Q: The target is a HEAT repeat domain-containing protein from Gammaproteobacteria: MNIYEALEFLKKHQPLPTDEQISANEIDTFNKVMNYFIDNPDERCIPLMMNAFGDEDGFGVYQLCDDVFNKYEPSKVMPHIKLALTSEYYGVRYWASQWAMDINDIGLFPELKLMLQNPIDEEAHYYCVAALMDIWNKIPETEVSDTIIHFGSLSTNPDILELIEEHKNVLAGL

The starting minibinder is: EYADVFVENLLRAIDRMEEAGKDTEEIKDKLEELLEEFAETGNIEDFMEVYRVLYKEAQDGLSPRERRRRR

Predicted starting complex, target first:
């Protein structure tokens, strides 16, 4: 595989089909494209990879793409995560919430807050809360903590409520 | 060939289940049966349909925290 073939595959799949519709060849080729960019870093892949995630897990492939993004300075990746958190495509927003946890950038706070306000993004809410907690731990802005606590008061998800309790314990020890 | 990447991904999910103290014997048995059927038929699309269910079962057995062990 060469750089031209790898970039063209991504350009043609913005995003890939859902797991129920994706072909064996499509997901296998994406896996090869992912591995190509792990071995051959090129900043042009960042926005294209960020917009390639279809709905669901990609047969376990999509989660491995943090090995692509971690090749770059966080400042090179963050603007693309910020945009992806506002995508019309569910899979793109969901995986952007996963990548947001890796960079801990307060610039993502507005978009993470919007995702928490959207019930359609329920499966991403755990990762949005985790990302906000990581952001607050680095830059402890009151508004970030207020957003975490407010969302926790509305949630019935046990995994999310566990995160909220962790955050409240940190606050109490201050 | 295609099956290799999927098997590797499912085995990683099974490893996460084991690290979390979950019982993995049933999923491992189902994976073995899937591989035997694939070896007999060579039908990748049938493999993918069964694999999707198995992978989802492994993921559903993990909390979001357990799925993201790299943190």
């Amino acid at each position: 595989m060469n750089i031209y073939e790898a970039l063209e595959f991504l350009k043609k799949h913005q995003p890939l089909p859902t797991d129920e519709q994706i072909s064996a060849n499509e997901i296998d080729t994406f896996n090869k494209v992912m591995n190509y960019f792990i071995d051959n870093p090129d900043e042009r892949c960042i926005p294209l990879m960020m917009n390639a995630f279809g709905d669901e897990d990609g047969f376990g492939v999509y989660q491995l793409c943090d090995d692509v993004f971690n090749k770059y300075e966080p400042s090179k990746v963050m603007p693309h995560i910020k945009l992806a958190l506002t995508s019309e495509y569910y899979g793109v927003r969901y995986w952007a919430s996963q990548w947001a946890m890796d960079i801990n950038d307060i610039g993502l706070f507005p978009e993470l807050k919007l995702m928490l306000q959207n019930p359609i993004d329920e499966e991403a809410h755990y990762y949005c809360v985790a990302a906000l907690m990581d952001i607050w731990n680095k830059i402890p802005e009151t508004e970030v903590s207020d957003t975490i606590i407010h969302f926790g008061s509305l949630s019935t998800n046990p995994d999310i409520l566990e995160l909220i309790e962790e955050h409240k314990n940190v606050l109490a020890g201050l | 060939e295609y099956a290799d990447v999927f098997v590797e991904n499912l085995l990683r999910a099974i490893d996460r289940m084991e690290e979390a103290g979950k019982d993995t014997e049933e999923i491992k048995d189902k994976l073995e049966e899937l591989l035997e059927e694939f070896a007999e038929t060579g039908n990748i699309e049938d493999f993918m349909e069964v694999y999707r269910v198995l992978y989802k079962e492994a993921q559903d057995g993990l909390s979001p925290r357990e799925r993201r062990r790299r943190r």

A: Nothing here is measured in a lab; structures and outcomes alike are computed predictions.

Q: Is the R12->L, E45->A variant predicted to bind more strongly than the starting design?

A: No, more weakly. Binder R12 only grazes target L64, and E45 has no steady contact; their replacements have none. Binder I44 leaves target A24, but these contacts don't clearly explain the decline.

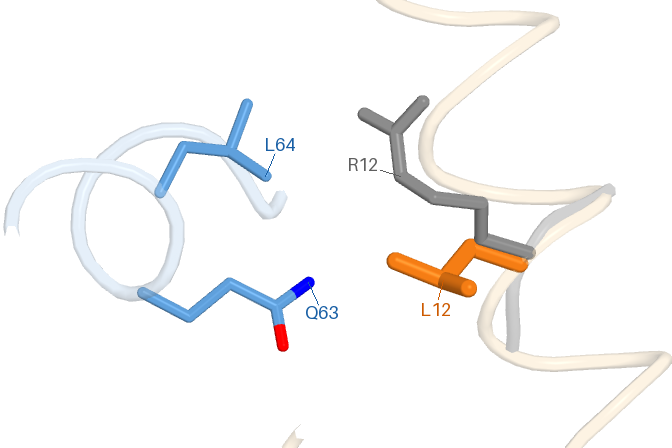
R12->L near target Q63 and L64, with the old side chain gray, the new orange and target residues blue. Each close-up shows one of several predicted models, with close polar atoms joined by dashes; the text follows the consensus of the predictions, so the two can differ.

Q: Might R52->M, Y55->F, S63->L and R71->Y be expected to bind more poorly?

A: Yes, poorer binding is expected. In helix 3, position 52 leaves the target's acidic D19 and E20, and 55 loses its hydrogen bond to target Q63. Terminal Y71 gains packing around target M101 and Y126, but the pose shifts and binder F6 leaves target I27 and F59.

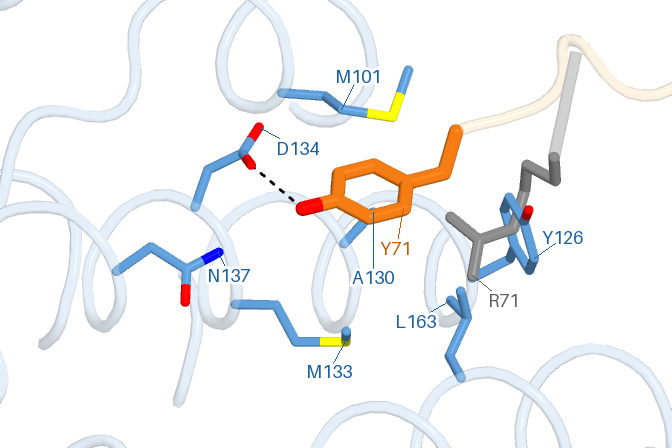
R71->Y near target M101, Y126 and D134, with the old binder laid onto the new pose.

Q: Are V5->A, N9->D, Y55->H and R68->F predicted to harm or help the complex?

A: To harm it greatly. Binder D9, lacking asparagine's donor group, loses the hydrogen bond to target F59's backbone. Binder H55 drops the bond to target Q63, and F68 keeps target M101 but loses Q98 and D102.

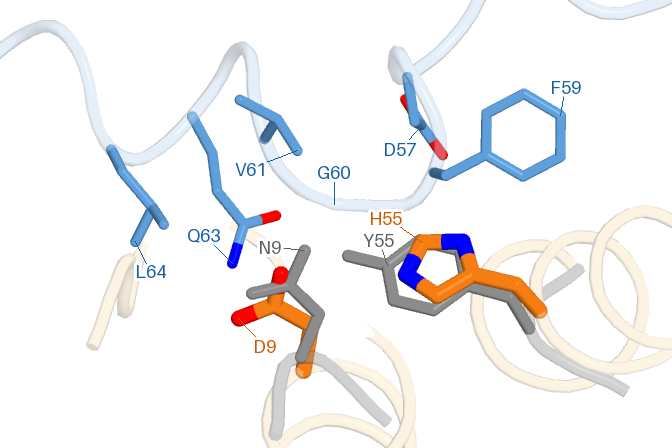
N9->D and Y55->H near target F59, G60 and Q63.

Q: Do E1->S, Y2->L, S63->T and R68->Y give a stronger predicted binder?

A: Yes, stronger, and this variant becomes the incumbent. In helix 1, L2 adds target I27 to its packing on A24 and D28. In helix 4, Y68 rests on target M101 and trades a salt bridge to D102 for a hydrogen bond. Binder S1 and T63 contribute little contact. No single substitution can take the credit.

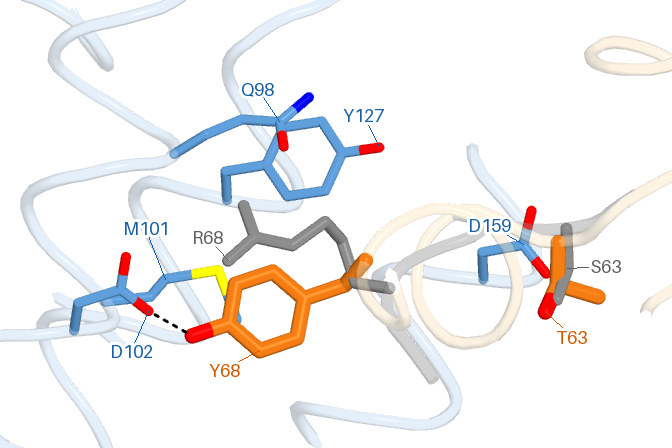
R68->Y and S63->T near target M101, D102 and D159.

Q: Should L2->F, F6->Y, R52->K and R67->I weaken binding in the model?

A: Yes, severely. Binder positions 2 and 6 both leave target I27, and Y6 hydrogen-bonds to target D28 instead. Binder K52 stays positive yet loses the salt bridge to target E20, so charge alone may not suffice.

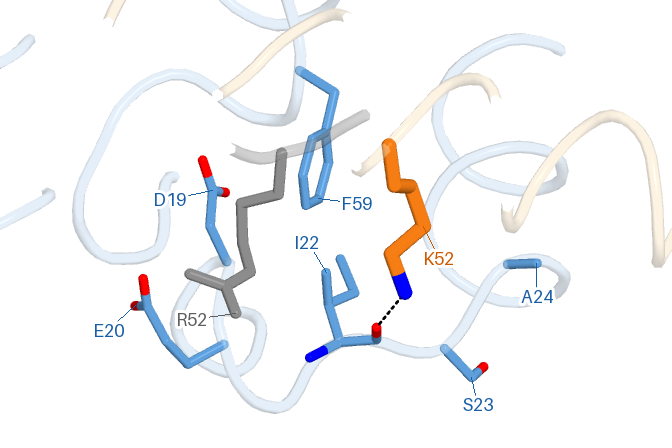
R52->K near target D19, E20 and F59.

Q: Is the computed effect of I44->K, R52->T, R65->N and R70->K harmful or helpful?

A: Very harmful, and the pose shifts. Binder 44 swaps packing on target A24 for likely repulsion from K32, and T52 gives up target D19 and E20. In the binder's tail, R70 engages target Q63, D66, Q98, W99 and D102; lysine keeps only D102.

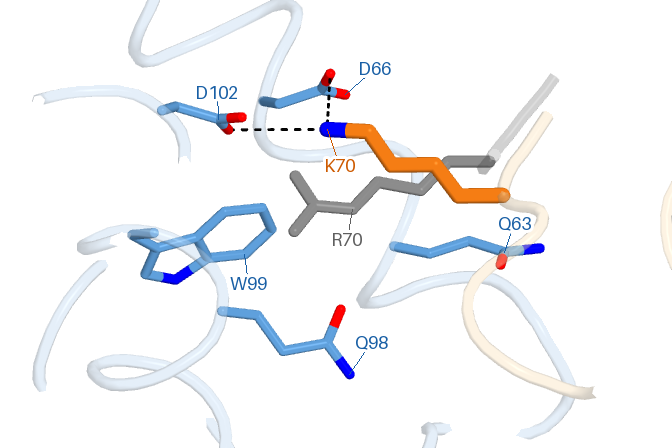
R70->K near target D66, W99 and D102.

Q: Is the N9->H, E40->K, P64->L, R70->I variant predicted to beat the incumbent?

A: No, it is weaker. Binder H9 loses the hydrogen bonds to the backbone of target F59 and G60. Uncharged I70 forms no salt bridges, keeping just a backbone bond to target Q63, and binder L64 leaves target Y127.

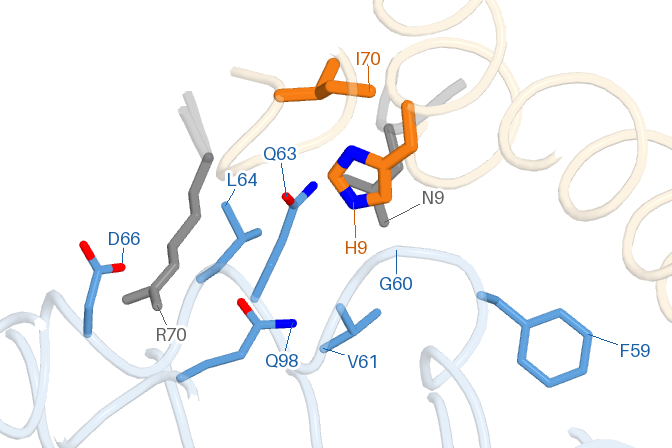
R70->I and N9->H near target F59, G60, Q63 and D66.

Q: Might L2->V with R52->Q be expected to bind less well?

A: Yes, poorer binding is expected. The shorter V2 loses target A24 and I27. Neutral Q52 keeps target F59 and hydrogen-bonds to E56, but gives up D19 and the E20 salt bridge. Either loss could be responsible.

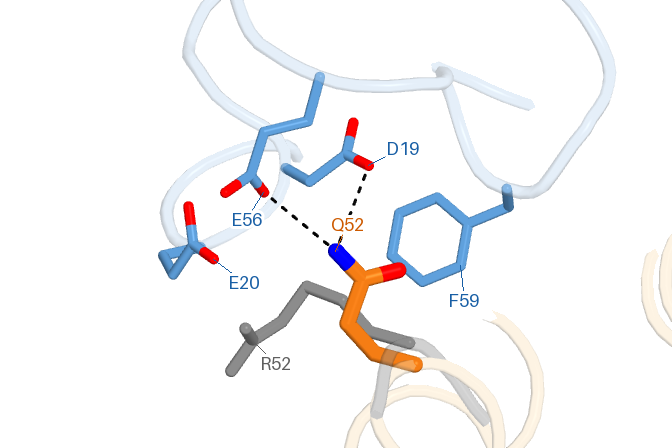
R52->Q near target E20, E56 and F59.

Q: Do L2->H, R52->F, K56->E and Y68->F harm or help the modelled complex?

A: They harm it badly. Binder H2 trades nonpolar packing on target A24 and I27 for hydrogen bonds to D28 and K32. Binder F52 retains only target F59. Lacking a hydroxyl, F68 loses the bond to target D102, and it also leaves M101.

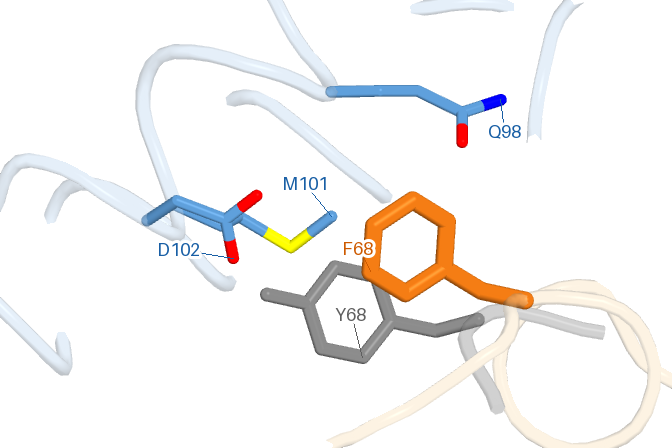
Y68->F near target Q98, M101 and D102.

Q: Is predicted binding stronger with R12->Y, M48->Y, P64->R and R67->K?

A: No, far weaker. Binder R64 gains a salt bridge to target E123 but leaves D159, and Y48 adds packing on target S23 and I27. Meanwhile binder F6 leaves target F59 and I44 leaves A24, so the bulkier 48 may be displacing its neighbors.

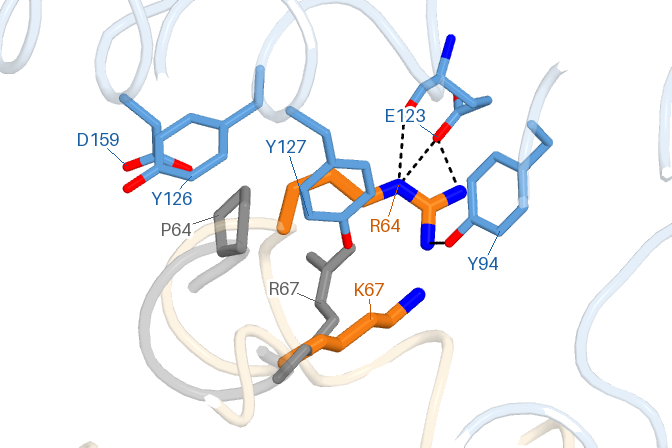
P64->R and R67->K near target E123, Y126 and Y127.

Q: Are F6->I, E45->R, Y55->L and R70->N expected to bind more poorly?

A: Yes, more poorly, in a shifted pose. Without their rings, binder 6 loses target I27 and binder 55 merely brushes target D57. Binder N70 holds only a backbone bond to target Q63.

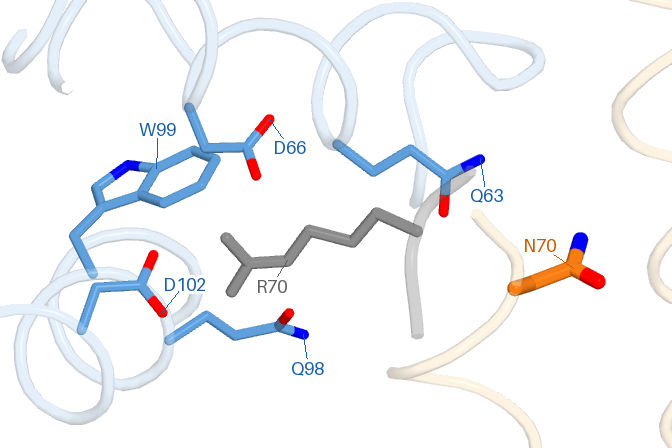
R70->N near target Q63, D66 and D102.

Q: Is R52->M with R70->A predicted to be harmful or helpful?

A: Strongly harmful. Both arginines' salt bridges to this acidic target disappear. Binder M52 moves onto target A24 and I27, which binder L2 vacates as the pose shifts, and A70 hardly reaches target Q63.

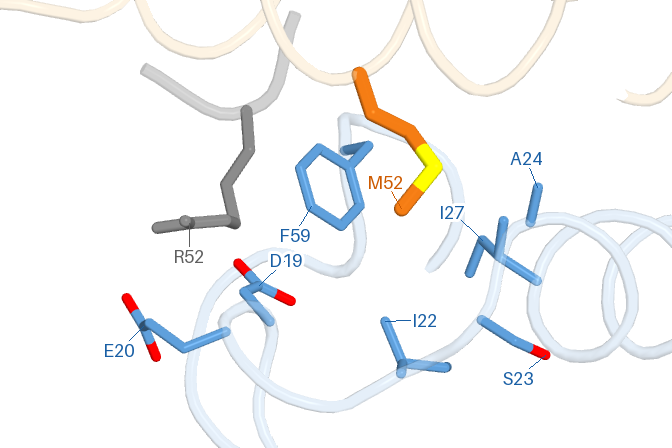
R52->M near target E20, A24, I27 and F59.

Q: Do R12->L, R16->T, K56->D and Q59->N strengthen predicted binding?

A: No, it is about equivalent, and the incumbent stays. Binder N59 gains a hydrogen bond to target D57, while binder D56 sits near like charges on target E56 and D57. Positions 12 and 16 lose only peripheral contacts. Since R12->L is tolerated here, E45->A may explain the first variant's decline.

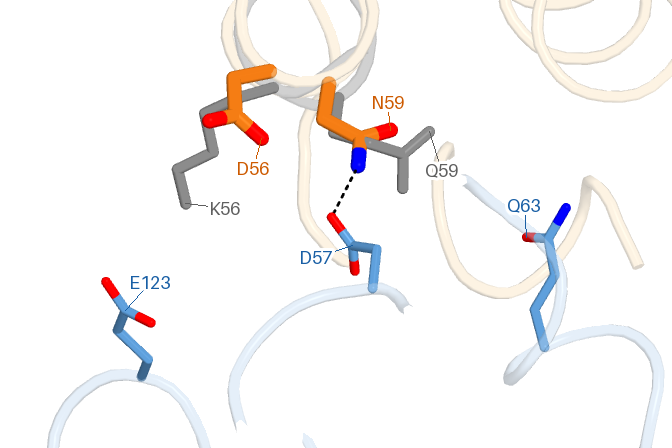
K56->D and Q59->N near target D57 and Q63.

Q: Might F6->A, Y51->F, K56->Y and R70->E be expected to bind worse?

A: Yes, much worse. Binder A6 sheds most of the ring's packing, and F51 loses the hydrogen bond to target F59's backbone. Binder E70 has no steady contact, plausibly repelled by target D66 and D102. Binder Y56 does gain a bond to target D19.

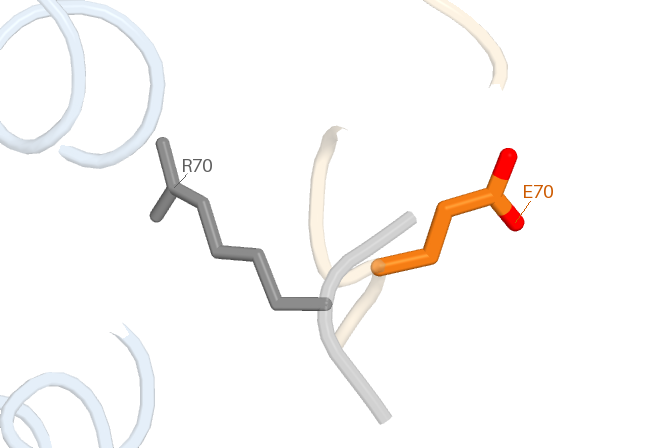
R70->E, with the old binder laid onto the new pose and no target residue close enough to draw.

Q: Does R16->Y with R71->L harm or help in the model?

A: Neither; it is roughly neutral and is not kept. Binder 16 loses a glancing touch on target Q63, and 71 loses its salt bridge to target D67, which seems dispensable.

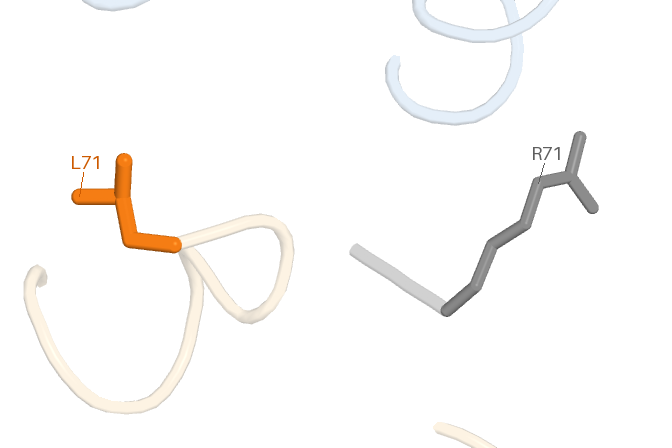
R71->L, with the old binder laid onto the new pose and no target residue close enough to draw.

Q: Is the Y55->F, R65->E variant a stronger predicted binder than the incumbent?

A: Yes, stronger, and both substitutions carry forward. Binder F55 gives up the hydrogen bond to target Q63 but adds F59 to its packing on D57 and G60. Binder E65 exchanges a salt bridge to target E166 for packing on Y126, and binder M48 reaches target I27. Closer nonpolar packing may help, though Y55->F also appears in an earlier, weaker variant and is never isolated.

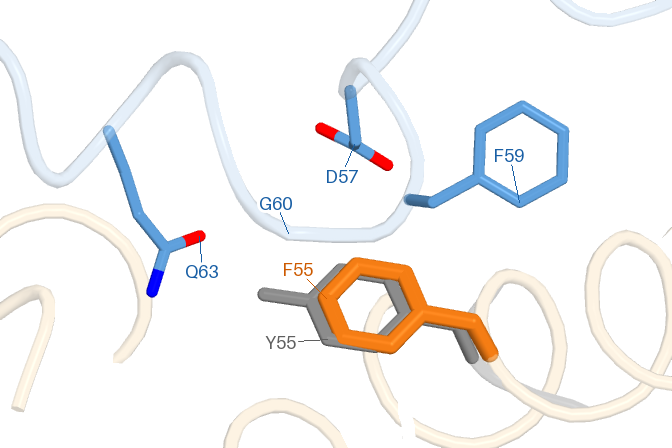
Y55->F near target D57, F59, G60 and Q63.

Q: Should F6->Y, R16->S, E45->L and T63->I lower predicted binding?

A: Yes, sharply. Binder Y6 abandons target I27 and F59 for V61, perhaps because a hydroxyl suits that nonpolar patch poorly. Binder L45 packs on target A24, but N9 loses its bond to target F59's backbone.

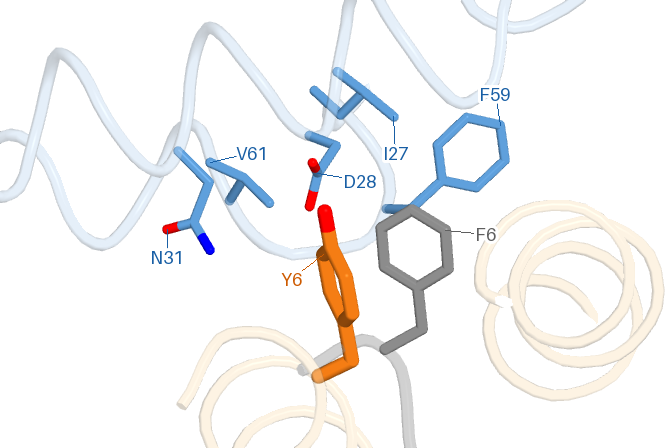
F6->Y near target I27, F59 and V61.

Q: Which design is best overall?

A: The one carrying E1->S, Y2->L, Y55->F, S63->T, R65->E and R68->Y, with a confidently modelled interface and far better predicted binding than the start: SLADVFVENLLRAIDRMEEAGKDTEEIKDKLEELLEEFAETGNIEDFMEVYRVLFKEAQDGLTPEERYRRR

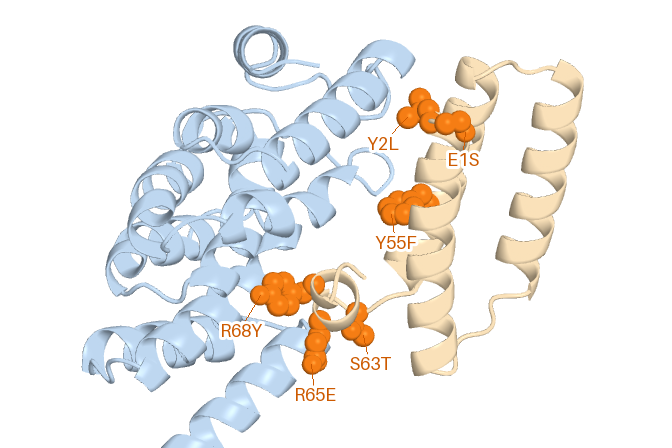
The final complex, target pale blue and binder pale orange, with side chains that differ from the start as orange spheres.

Q: What does this target want from a binder?

A: The predictions favor nonpolar coverage of target A24, I27 and F59 by binder L2, F6, I44, M48 and F55, with binder N9 and Y51 hydrogen-bonding to the target backbone at F59. They favor arginine at binder 52, facing target D19 and E20, and at 70, facing D66 and D102. In helix 4, P64 packs on target Y126 and Y127, while Y68 offers a ring to target M101 and a hydroxyl to D102. Binder 12, 16 and 71 look tolerant.

Substitutions always come in groups, so individual roles are inferred. Still, the predictions argue against replacing R52 or R70, even with lysine, changing F6 or N9, putting a positive charge at 44, or gaining new contacts at the expense of the packing on target I27 and F59.